Biochemist: The target is subunit III of the cbb3-type cytochrome c oxidase from Reichenbachiella: MKPKLTNAIFLVALIISSACSRMTDEQQLEWARGQEVYIANCLSCHGADGKGLGGTYPSLTRTEITPDFTARTRYLIENGSPNAGGMWPISISKKETVEVINYIQNAWGNKADFETLQSSTQLSTN

The starting antibody Fv, with its heavy chain (HC) and light chain (LC) each numbered sequentially, is: VH: QVQLQQSGPRLVRPSQTLSLTCAISGDSITSTGVHWNWIRQSPSRGLEWLGYTLYNGGAANDYAVSVKSRITVNPDTSRNQFTLQLNSVTPEDTALYYCARRRGQGAFDYWGQGTLVTVSS VL: QSALTQPASVSGSPGQSITISCTGTSSDVEGMKAVSWYQQHPDKAPKVLLYYVNIRPSGVSSRFSGSKSGNTASLTISGLQAEDQADYHCSSKANARTWVFGGGTKLTVL

Predicted starting complex, target first:
């Protein structure tokens, strides 16, 4: 004869939503690596605040990050500008390209989902 | 025309700090897109990039792994120059030291005259 | 061991073409997009010949040309002249933040 176990209560699903951080711990580390790539390869022209210099070095800040911005940024890093006097290609790895894109797209008030190496590689083939 | 003029001592004792200065004329240490570098040359290791400084709204640096724990490269915007400090030197640091300008990821396009530094007791 | 490998020496006769190679490993430098080449005469600072693989700065003779295939960049000197006798260095990025030079190549004009 088993005794009856009565649990009168359970009730409360406290849903605590943290809206204070947009990034996981792993994303914060990736973002920090992307910052190092930015400082070494981009900052001298685009500045520490991403605002560039007039029309010569365009601002990297956006109210909204679009897929077109992401694709254009990857294209310029990999291939440079097609016109003389534009941006030269940046000699960095594919992993570092993803890291710096994730930094740029999430710095200075920019907001975007993190690109992964797999998804960014597929996008660059277009 | 851009010119880089080096100065500093040519003999340094082991365990001391090697300090060199590179004065810039015909350009500014704050020029957009420009990195100010130190490079050394020895018979055993050839040309060896050591590091850079730049200044564009804030200072930034990167250093070669082989010297990262001992090196500092500083801009001096008021004198339009930059310095190399290499701490705790050994005879292995004996080399011909150059400063050089690099724009973006292009070439080291202007070089100082070179300073032969001997580290000897 | 340099991350960029060059032959220690090459030689040629006046009027010939010669090629100097610079090979990185696939783990060190992705694609070698930023390869530059320097000429160095005795007791002088290096002088840039080429950057971004094949771009000549103003004032560099068209006898100097560059190419790359995979992780190997090449400097070609056509119409070899006595004054081409010098050391030749390649440079590229070692990673996103650092730069490296090849070991250098001594060119002898016979």
């Amino acid at each position: 004869m088993k005794p009856k176990l009565t649990n009168a209560i359970f009730l409360v699903a406290l849903i605590i939503s943290s809206a204070c951080s947009r990034m996981t711990d792993e994303q914060q580390l990736e973002w920090a690596r992307g910052q190092e790539v930015y400082i070494a390869n981009c900052l001298s022209c685009h500045g520490a605040d991403g605002k560039g210099l007039g029309g010569t070095y365009p601002s990297l800040t956006r109210t909204e990050i679009t897929p077109d911005f992401t694709a254009r940024t990857r294209y310029l890093i990999e291939n440079g500008s097609p016109n003389a006097g534009g941006m030269w290609p940046i000699s960095i790895s594919k992993k570092e390209t993803v890291e710096v894109i994730n930094y740029i797209q999430n710095a200075w008030g920019n907001k975007a989902d993190f690109e992964t190496l797999q998804s960014s590689t597929q996008l660059s083939t277009n | 025309q851009v010119q880089l003029q080096q100065s500093g001592p040519r003999l340094v004792r082991p365990s001391q700090t090697l300090s060199l200065t590179c004065a810039i004329s015909g350009d500014s240490i704050t020029s957009t897109g420009v990195h100010w570098n130190w490079i050394r040359q020895s018979p055993s290791r050839g040309l060896e990039w050591l590091g850079y400084t730049l200044y564009n709204g804030g200072a930034a640096n990167d250093y070669a792994v082989s010297v990262k724990s001992r090196i500092t490269v500083n801009p001096d915007t008021s004198r339009n120059q930059f310095t190399l400090q290499l701490n705790s030197v050994t005879p292995e640091d004996t080399a011909l030291y150059y400063c050089a300008r690099r724009r973006g990821q292009g070439a080291f396009d202007y070089w100082g005259q070179g300073t032969l530094v001997t580290v000897s007791s | 061991q340099s991350a960029l490998t060059q032959p220690a020496s090459v030689s040629g006769s006046p009027g010939q073409s010669i090629t100097i190679s610079c090979t990185g490993t696939s783990s060190d430098v992705e694609g070698m997009k930023a390869v530059s080449w320097y000429q160095q005469h005795p007791d002088k600072a290096p002088k840039v010949l080429l950057y971004y693989v094949n771009i000549r700065p103003s004032g560099v003779s068209s006898r100097f040309s560059g190419s790359k295939s995979g992780n190997t960049a090449s400097l070609t000197i056509s119409g070899l002249q006595a004054e081409d006798q010098a050391d030749y260095h390649c440079s590229s990025k070692a990673n996103a933040r650092t730069w490296v030079f090849g070991g250098g190549t001594k060119l002898t004009v016979l």

Structural biologist: All structures and binding changes here are computed rather than measured, and reflect how a prediction model rates each variant's interface.

Biochemist: What does LC R97→I, in CDR-L3, do to the starting design?

Structural biologist: It is predicted to be strongly advantageous, and this design becomes the running best. The arginine forms a salt bridge with target E36 and rests against target A40, whereas isoleucine only grazes them. Elsewhere, LC K33 gains a hydrogen bond to the backbone of target I90. These contacts do not readily explain so large a gain.

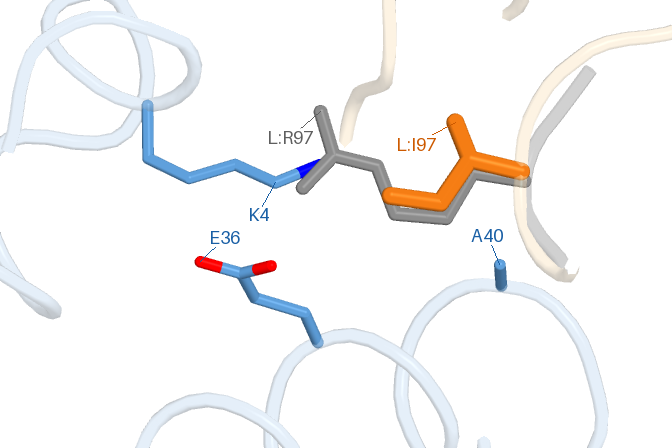
LC R97→I is shown near target K4, E36 and A40, with the old side chain gray, the new one orange and target residues blue. Dashes in these pictures mark polar contacts in a single prediction; only those that persist from model to model count as bonds in the text.

Biochemist: With that isoleucine carried forward, what about LC Y52→V in CDR-L2?

Structural biologist: That is predicted to be severely damaging. The tyrosine lies against target W88 and P89 and hydrogen-bonds to the P89 backbone. Valine keeps only the W88 contact, and the bond from LC K33 to target I90 also disappears. A short side chain without a hydroxyl probably cannot serve this loop, which offers both a nonpolar surface and a polar backbone. The tyrosine stays.

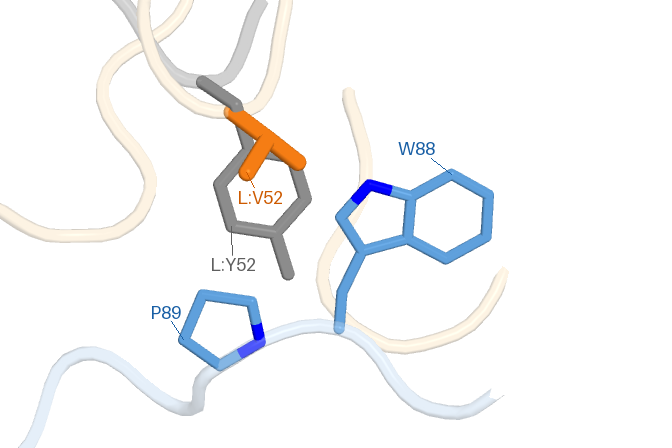
LC Y52→V is shown with target W88 and P89.

Biochemist: How does HC A60→Y in CDR-H2 fare?

Structural biologist: The substitution is predicted to be advantageous, and it joins LC I97 in the running best. Alanine scarcely reaches target I39, while tyrosine settles against target I39, L43 and A48. Covering this nonpolar patch with a ring is the likely benefit. Nearby, HC N56 now leans on target L43 and moves its hydrogen bond from that residue's backbone to the backbone of A48. The gain comes even though LC K33 loses its bond to target I90 and LC Y52 its packing against target P89.

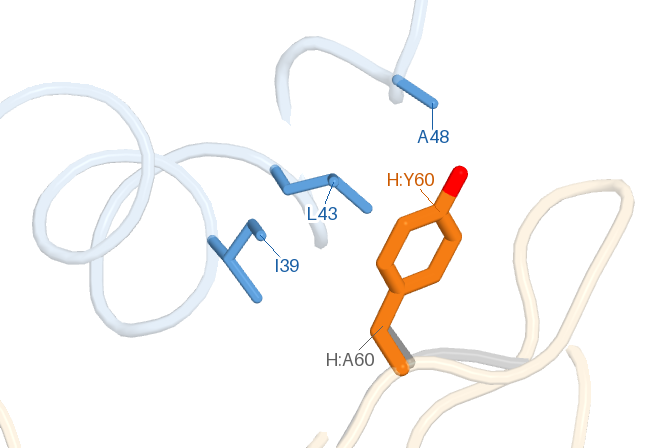
HC A60→Y is shown with target I39, L43 and A48.

Biochemist: On that background, what happens with LC N95→P in CDR-L3?

Structural biologist: Proline is predicted to be highly damaging, so it is dropped. The asparagine only brushes target E96, and proline has no stable contact. Some packing is gained elsewhere, but HC H35 and LC K33 lose their hydrogen bonds to the backbones of target A40 and E78, respectively, and HC Y60 leaves target A48. Proline may constrain the loop in a way that unsettles the wider interface.

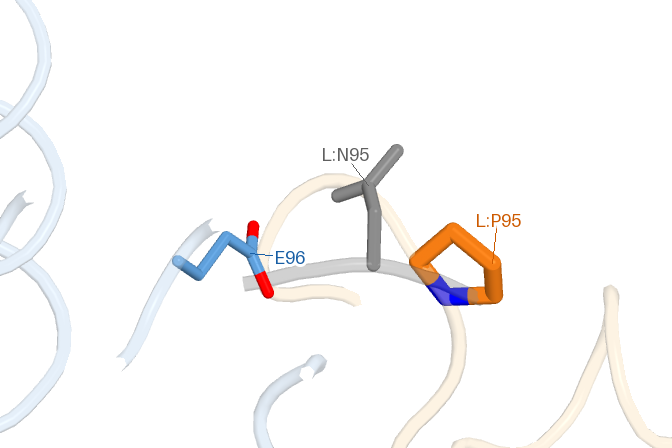
LC N95→P is shown with target E96.

Biochemist: And HC G104→P, in CDR-H3?

Structural biologist: This one is predicted to be tolerated, with no real change, so the running best keeps glycine. Glycine has no persistent contact, and proline just skims target S44. HC H35 trades its hydrogen bond to target A40 for packing, while LC Y52 and LC A96 gain packing against target P89 and I92, respectively. The shifts appear to balance out.

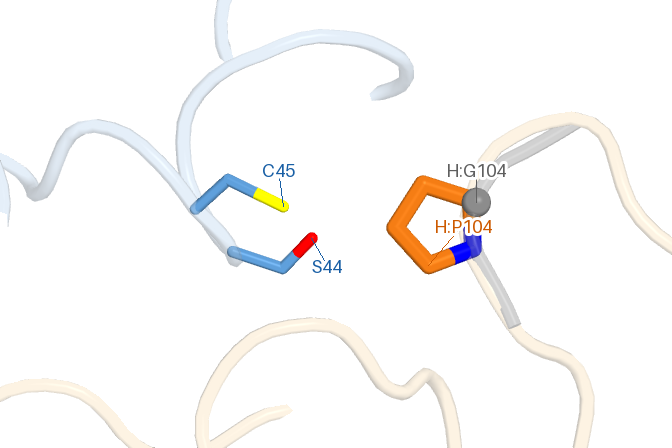
HC G104→P is shown with target S44 and C45.

Biochemist: What about its neighbour, HC Q105→N?

Structural biologist: The design is predicted to tolerate it without improving, and glutamine stays. Either amide hydrogen-bonds to target N41 and the backbone of target S91 while lying against target I90. The shorter side chain apparently reaches far enough to do the same job.

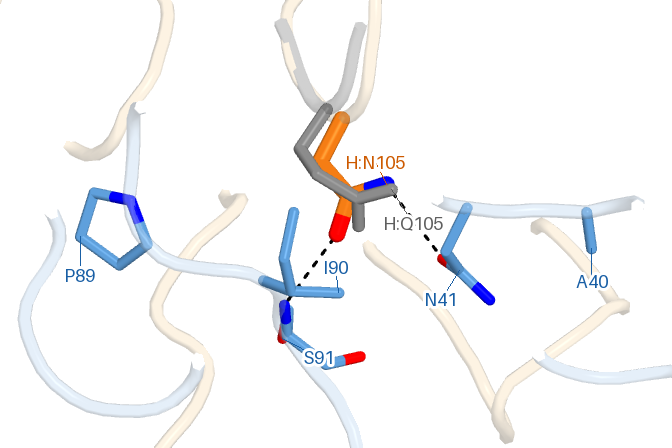
HC Q105→N is shown with target A40, N41, P89, I90 and S91.

Biochemist: What comes of HC H35→T in CDR-H1?

Structural biologist: Threonine is predicted to be tolerated, about level with the running best, and is not adopted. The histidine's hydrogen bond to the backbone of target A40 gives way to a faint contact with target S44. HC Q105 loses its bond to target S91 but fits against target N41, and HC L54 meets target L43. The new packing may offset the lost bonds.

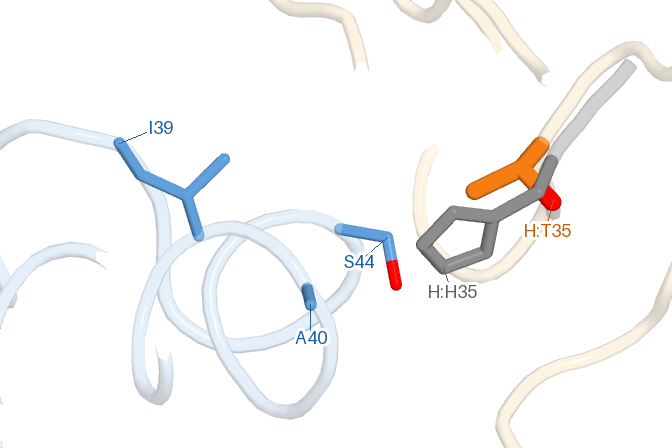
HC H35→T is shown with target I39, A40 and S44.

Biochemist: Back in CDR-L3, how does LC A96→W do?

Structural biologist: It is predicted to be severely damaging, and alanine stays. The alanine nestles against target V37 and E96, with backbone hydrogen bonds to target N41 and E96. The tryptophan design cannot be placed reliably on the target, so its contacts are unknown. The likeliest inference is that such a close approach leaves no room for a large ring.

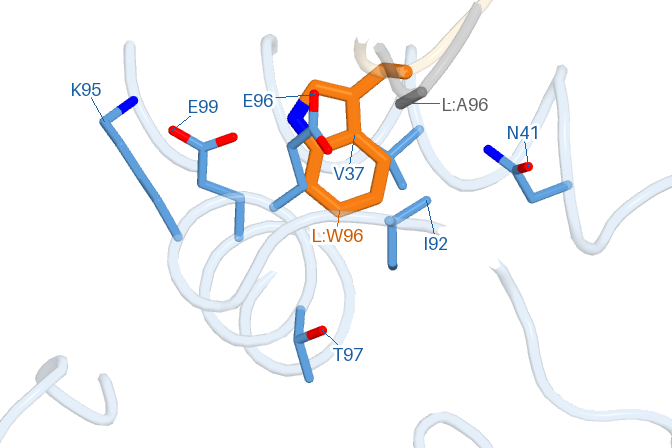
LC A96→W is laid onto the earlier design's pose, with target V37, N41, I92 and E96 among the residues drawn.

Biochemist: What is the effect of HC T32→S in CDR-H1?

Structural biologist: Predicted binding is essentially unchanged, so serine is tolerated but not kept. In the running best, threonine makes only glancing contact with target S44, L53 and Y57, and serine does the same. The extra methyl group seems to contribute little.

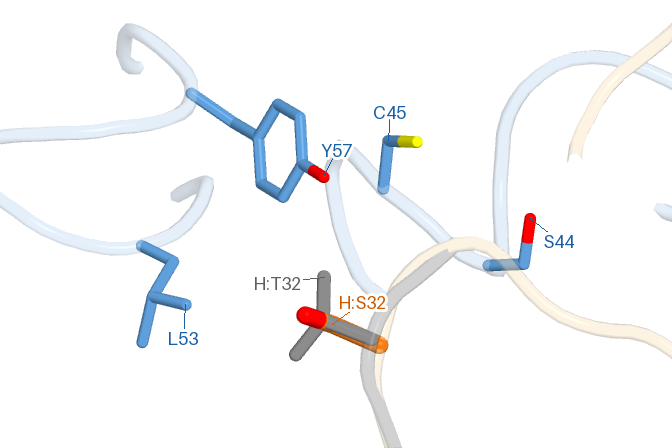
HC T32→S is shown with target S44, C45, L53 and Y57.

Biochemist: And LC K33→E, in CDR-L1?

Structural biologist: The charge reversal is predicted to be damaging, so lysine remains. It hydrogen-bonds to the backbone of target E78 and lies along target S91. Glutamate loses that bond and hardly meets S91, and HC Q105 loses its own bond to that serine. This fits the chemistry, since lysine can donate a hydrogen bond to a backbone carbonyl and a carboxylate cannot.

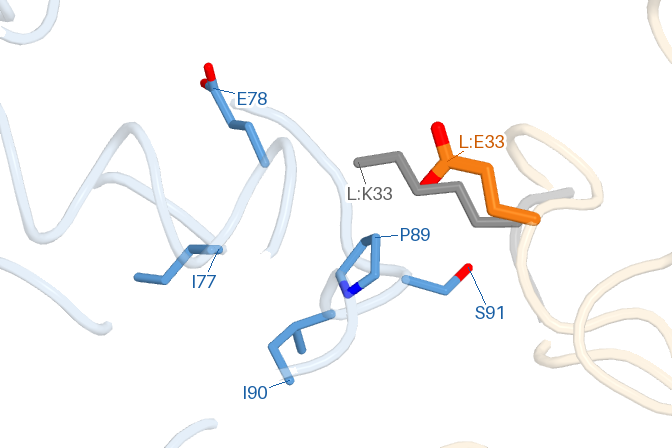
LC K33→E is shown with target I77, E78, P89, I90 and S91.

Biochemist: How does HC G33→L in CDR-H1 compare with the running best?

Structural biologist: Leucine is predicted to be damaging and is left out. Glycine makes a backbone-to-backbone hydrogen bond with target S44. Leucine gives that up and rests on target C45, L53 and Y57. HC L54 gains contact with target L43, but HC H35 loses its bond to target A40, and LC E30 and LC K93 lose packing against target S93 and S91, respectively. The added bulk may shift how the antibody sits.

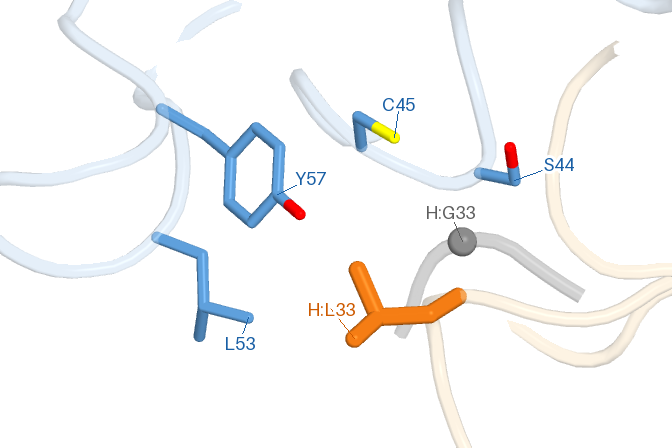
HC G33→L is shown with target S44, C45, L53 and Y57.

Biochemist: What about HC H35→S in the same loop?

Structural biologist: It is predicted to be tolerated, with no net effect, and histidine stays. Serine loses the bond to the backbone of target A40 and finds no lasting partner. HC Q105 takes up a bond to that backbone and leans on target N41, giving up its bonds to target N41 and S91 and its contact with I90. As with threonine, the histidine's bond looks dispensable.

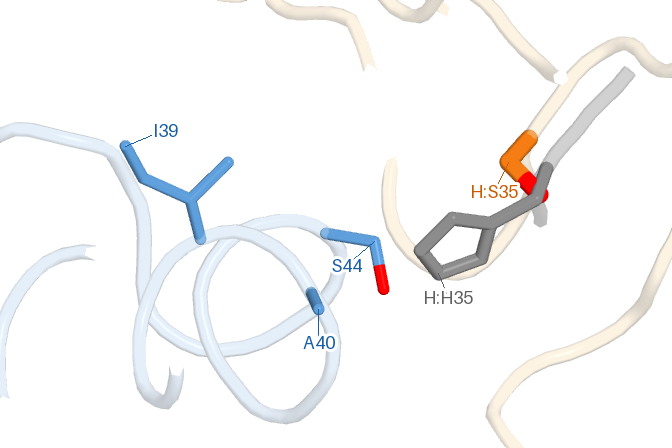
HC H35→S is shown with target I39, A40 and S44.

Biochemist: What does LC A96→Y do in CDR-L3?

Structural biologist: Tyrosine is predicted to be strongly damaging and is not kept. It contacts target E36 and A40 as well as V37 and E96, but the backbone hydrogen bonds to target N41 and E96 vanish. HC H35 also loses its bond to target A40, and HC N56 and HC Y60 let go of target A48. Together with the tryptophan result, this suggests that bulk here props the loop away from the target helices.

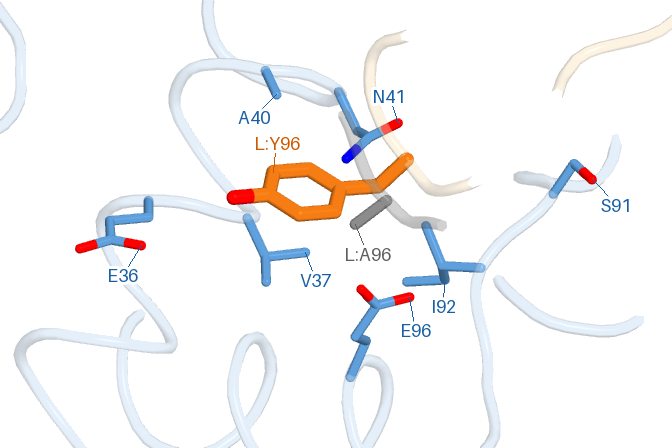
LC A96→Y is shown with target residues including E36, V37, A40, N41 and E96.

Biochemist: How about LC M32→L in CDR-L1?

Structural biologist: The prediction is that it is tolerated and neutral, leaving the running best as it is. Neither side chain consistently touches the target. LC E30 loses its contact with target S93, apparently at little cost.

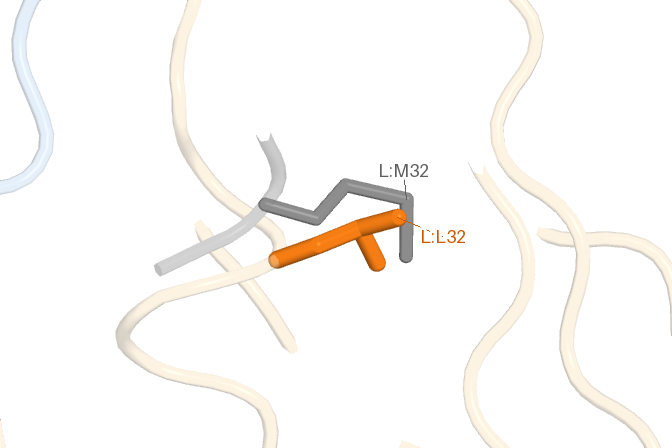
LC M32→L is shown with no target residue close enough to draw.

Biochemist: What happens with LC N95→T in CDR-L3?

Structural biologist: Threonine is predicted to be tolerated, making little difference, so asparagine stays. The slight contact with target E96 goes, and LC I97 settles against target A40. Since proline loses the same E96 contact, its predicted damage more plausibly comes from its effect on the backbone.

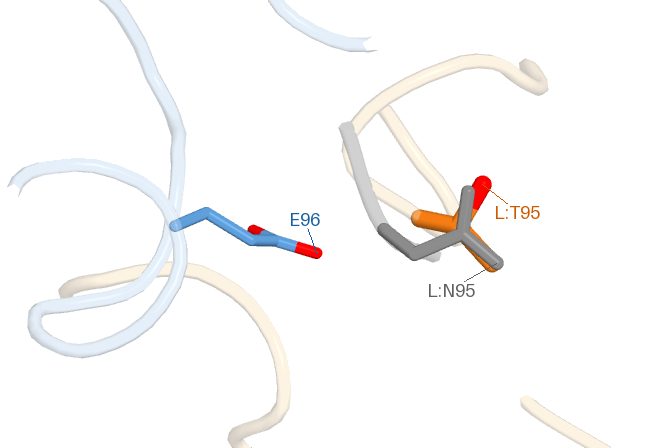
LC N95→T is shown with target E96.

Biochemist: And LC D28→I, in CDR-L1?

Structural biologist: This is also predicted to be tolerated, with no gain to carry forward. Aspartate sits at the fringe of target S93, and isoleucine makes no regular contact. LC Y52 gains packing against target P89, while HC Q105 loses its bond to target S91. The charge at this edge seems unimportant.

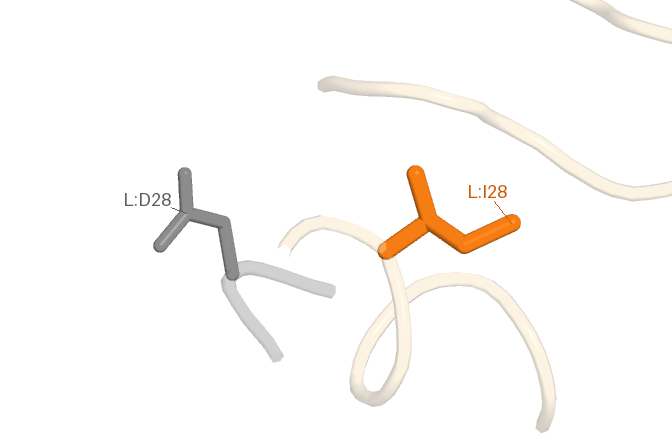
LC D28→I is shown with the old binder laid onto the new pose and no target residue close enough to draw.

Biochemist: How does HC G33→K in CDR-H1 fare?

Structural biologist: Lysine is predicted to be damaging, and glycine stays. It keeps the backbone bond to target S44 and adds contact with target C45 and Y57, while HC Q105 loses its bond to target S91. Tolerated designs lose that bond too, so the contacts leave the result unexplained. With leucine also disfavored, glycine's small size or backbone freedom may be what matters.

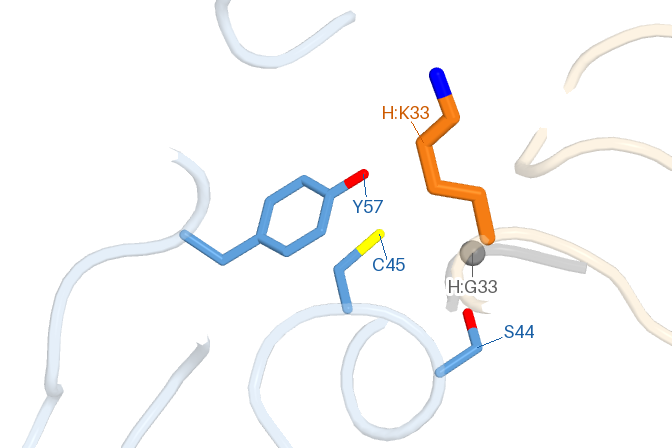
HC G33→K is shown with target S44, C45 and Y57.

Biochemist: Which design is best overall?

Structural biologist: It is LC R97→I + HC A60→Y, predicted to be strongly advantageous over the start, with a confidently modelled interface: VH: QVQLQQSGPRLVRPSQTLSLTCAISGDSITSTGVHWNWIRQSPSRGLEWLGYTLYNGGAYNDYAVSVKSRITVNPDTSRNQFTLQLNSVTPEDTALYYCARRRGQGAFDYWGQGTLVTVSS VL: QSALTQPASVSGSPGQSITISCTGTSSDVEGMKAVSWYQQHPDKAPKVLLYYVNIRPSGVSSRFSGSKSGNTASLTISGLQAEDQADYHCSSKANAITWVFGGGTKLTVL

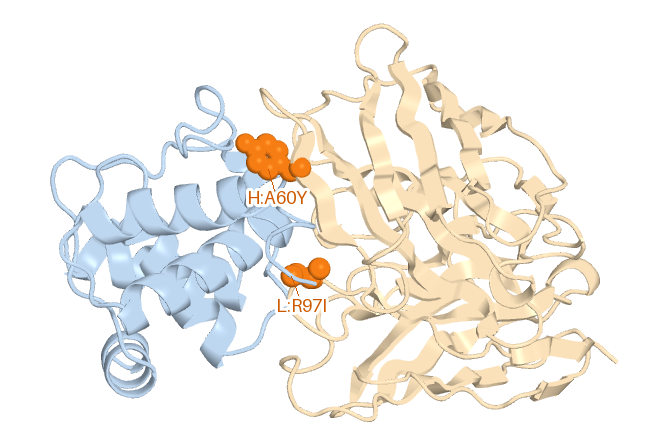
The whole final complex is shown with the target pale blue, the binder pale orange and the changed side chains, LC I97 and HC Y60, as orange spheres.

Biochemist: So what does this target want from a binder?

Structural biologist: The predictions favor tyrosine at HC 60 to cover target I39, L43 and A48, and tyrosine at LC 52 to meet target W88 and the P89 backbone. They prefer isoleucine to arginine at LC 97, despite the lost salt bridge, and lysine at LC 33 for the backbone of target E78. Where the backbones come close, they favor small residues: glycine at HC 33 and alanine at LC 96.

Either amide serves at HC 105 beside target N41, and HC 35 accepts smaller polar residues. HC N56, LC I55 and LC K93 also support the modelled interface, though no substitution tests them. The changes to avoid, by these predictions, are bulk at HC 33 or LC 96, even when it adds contacts, along with proline at LC 95, glutamate at LC 33 and valine at LC 52.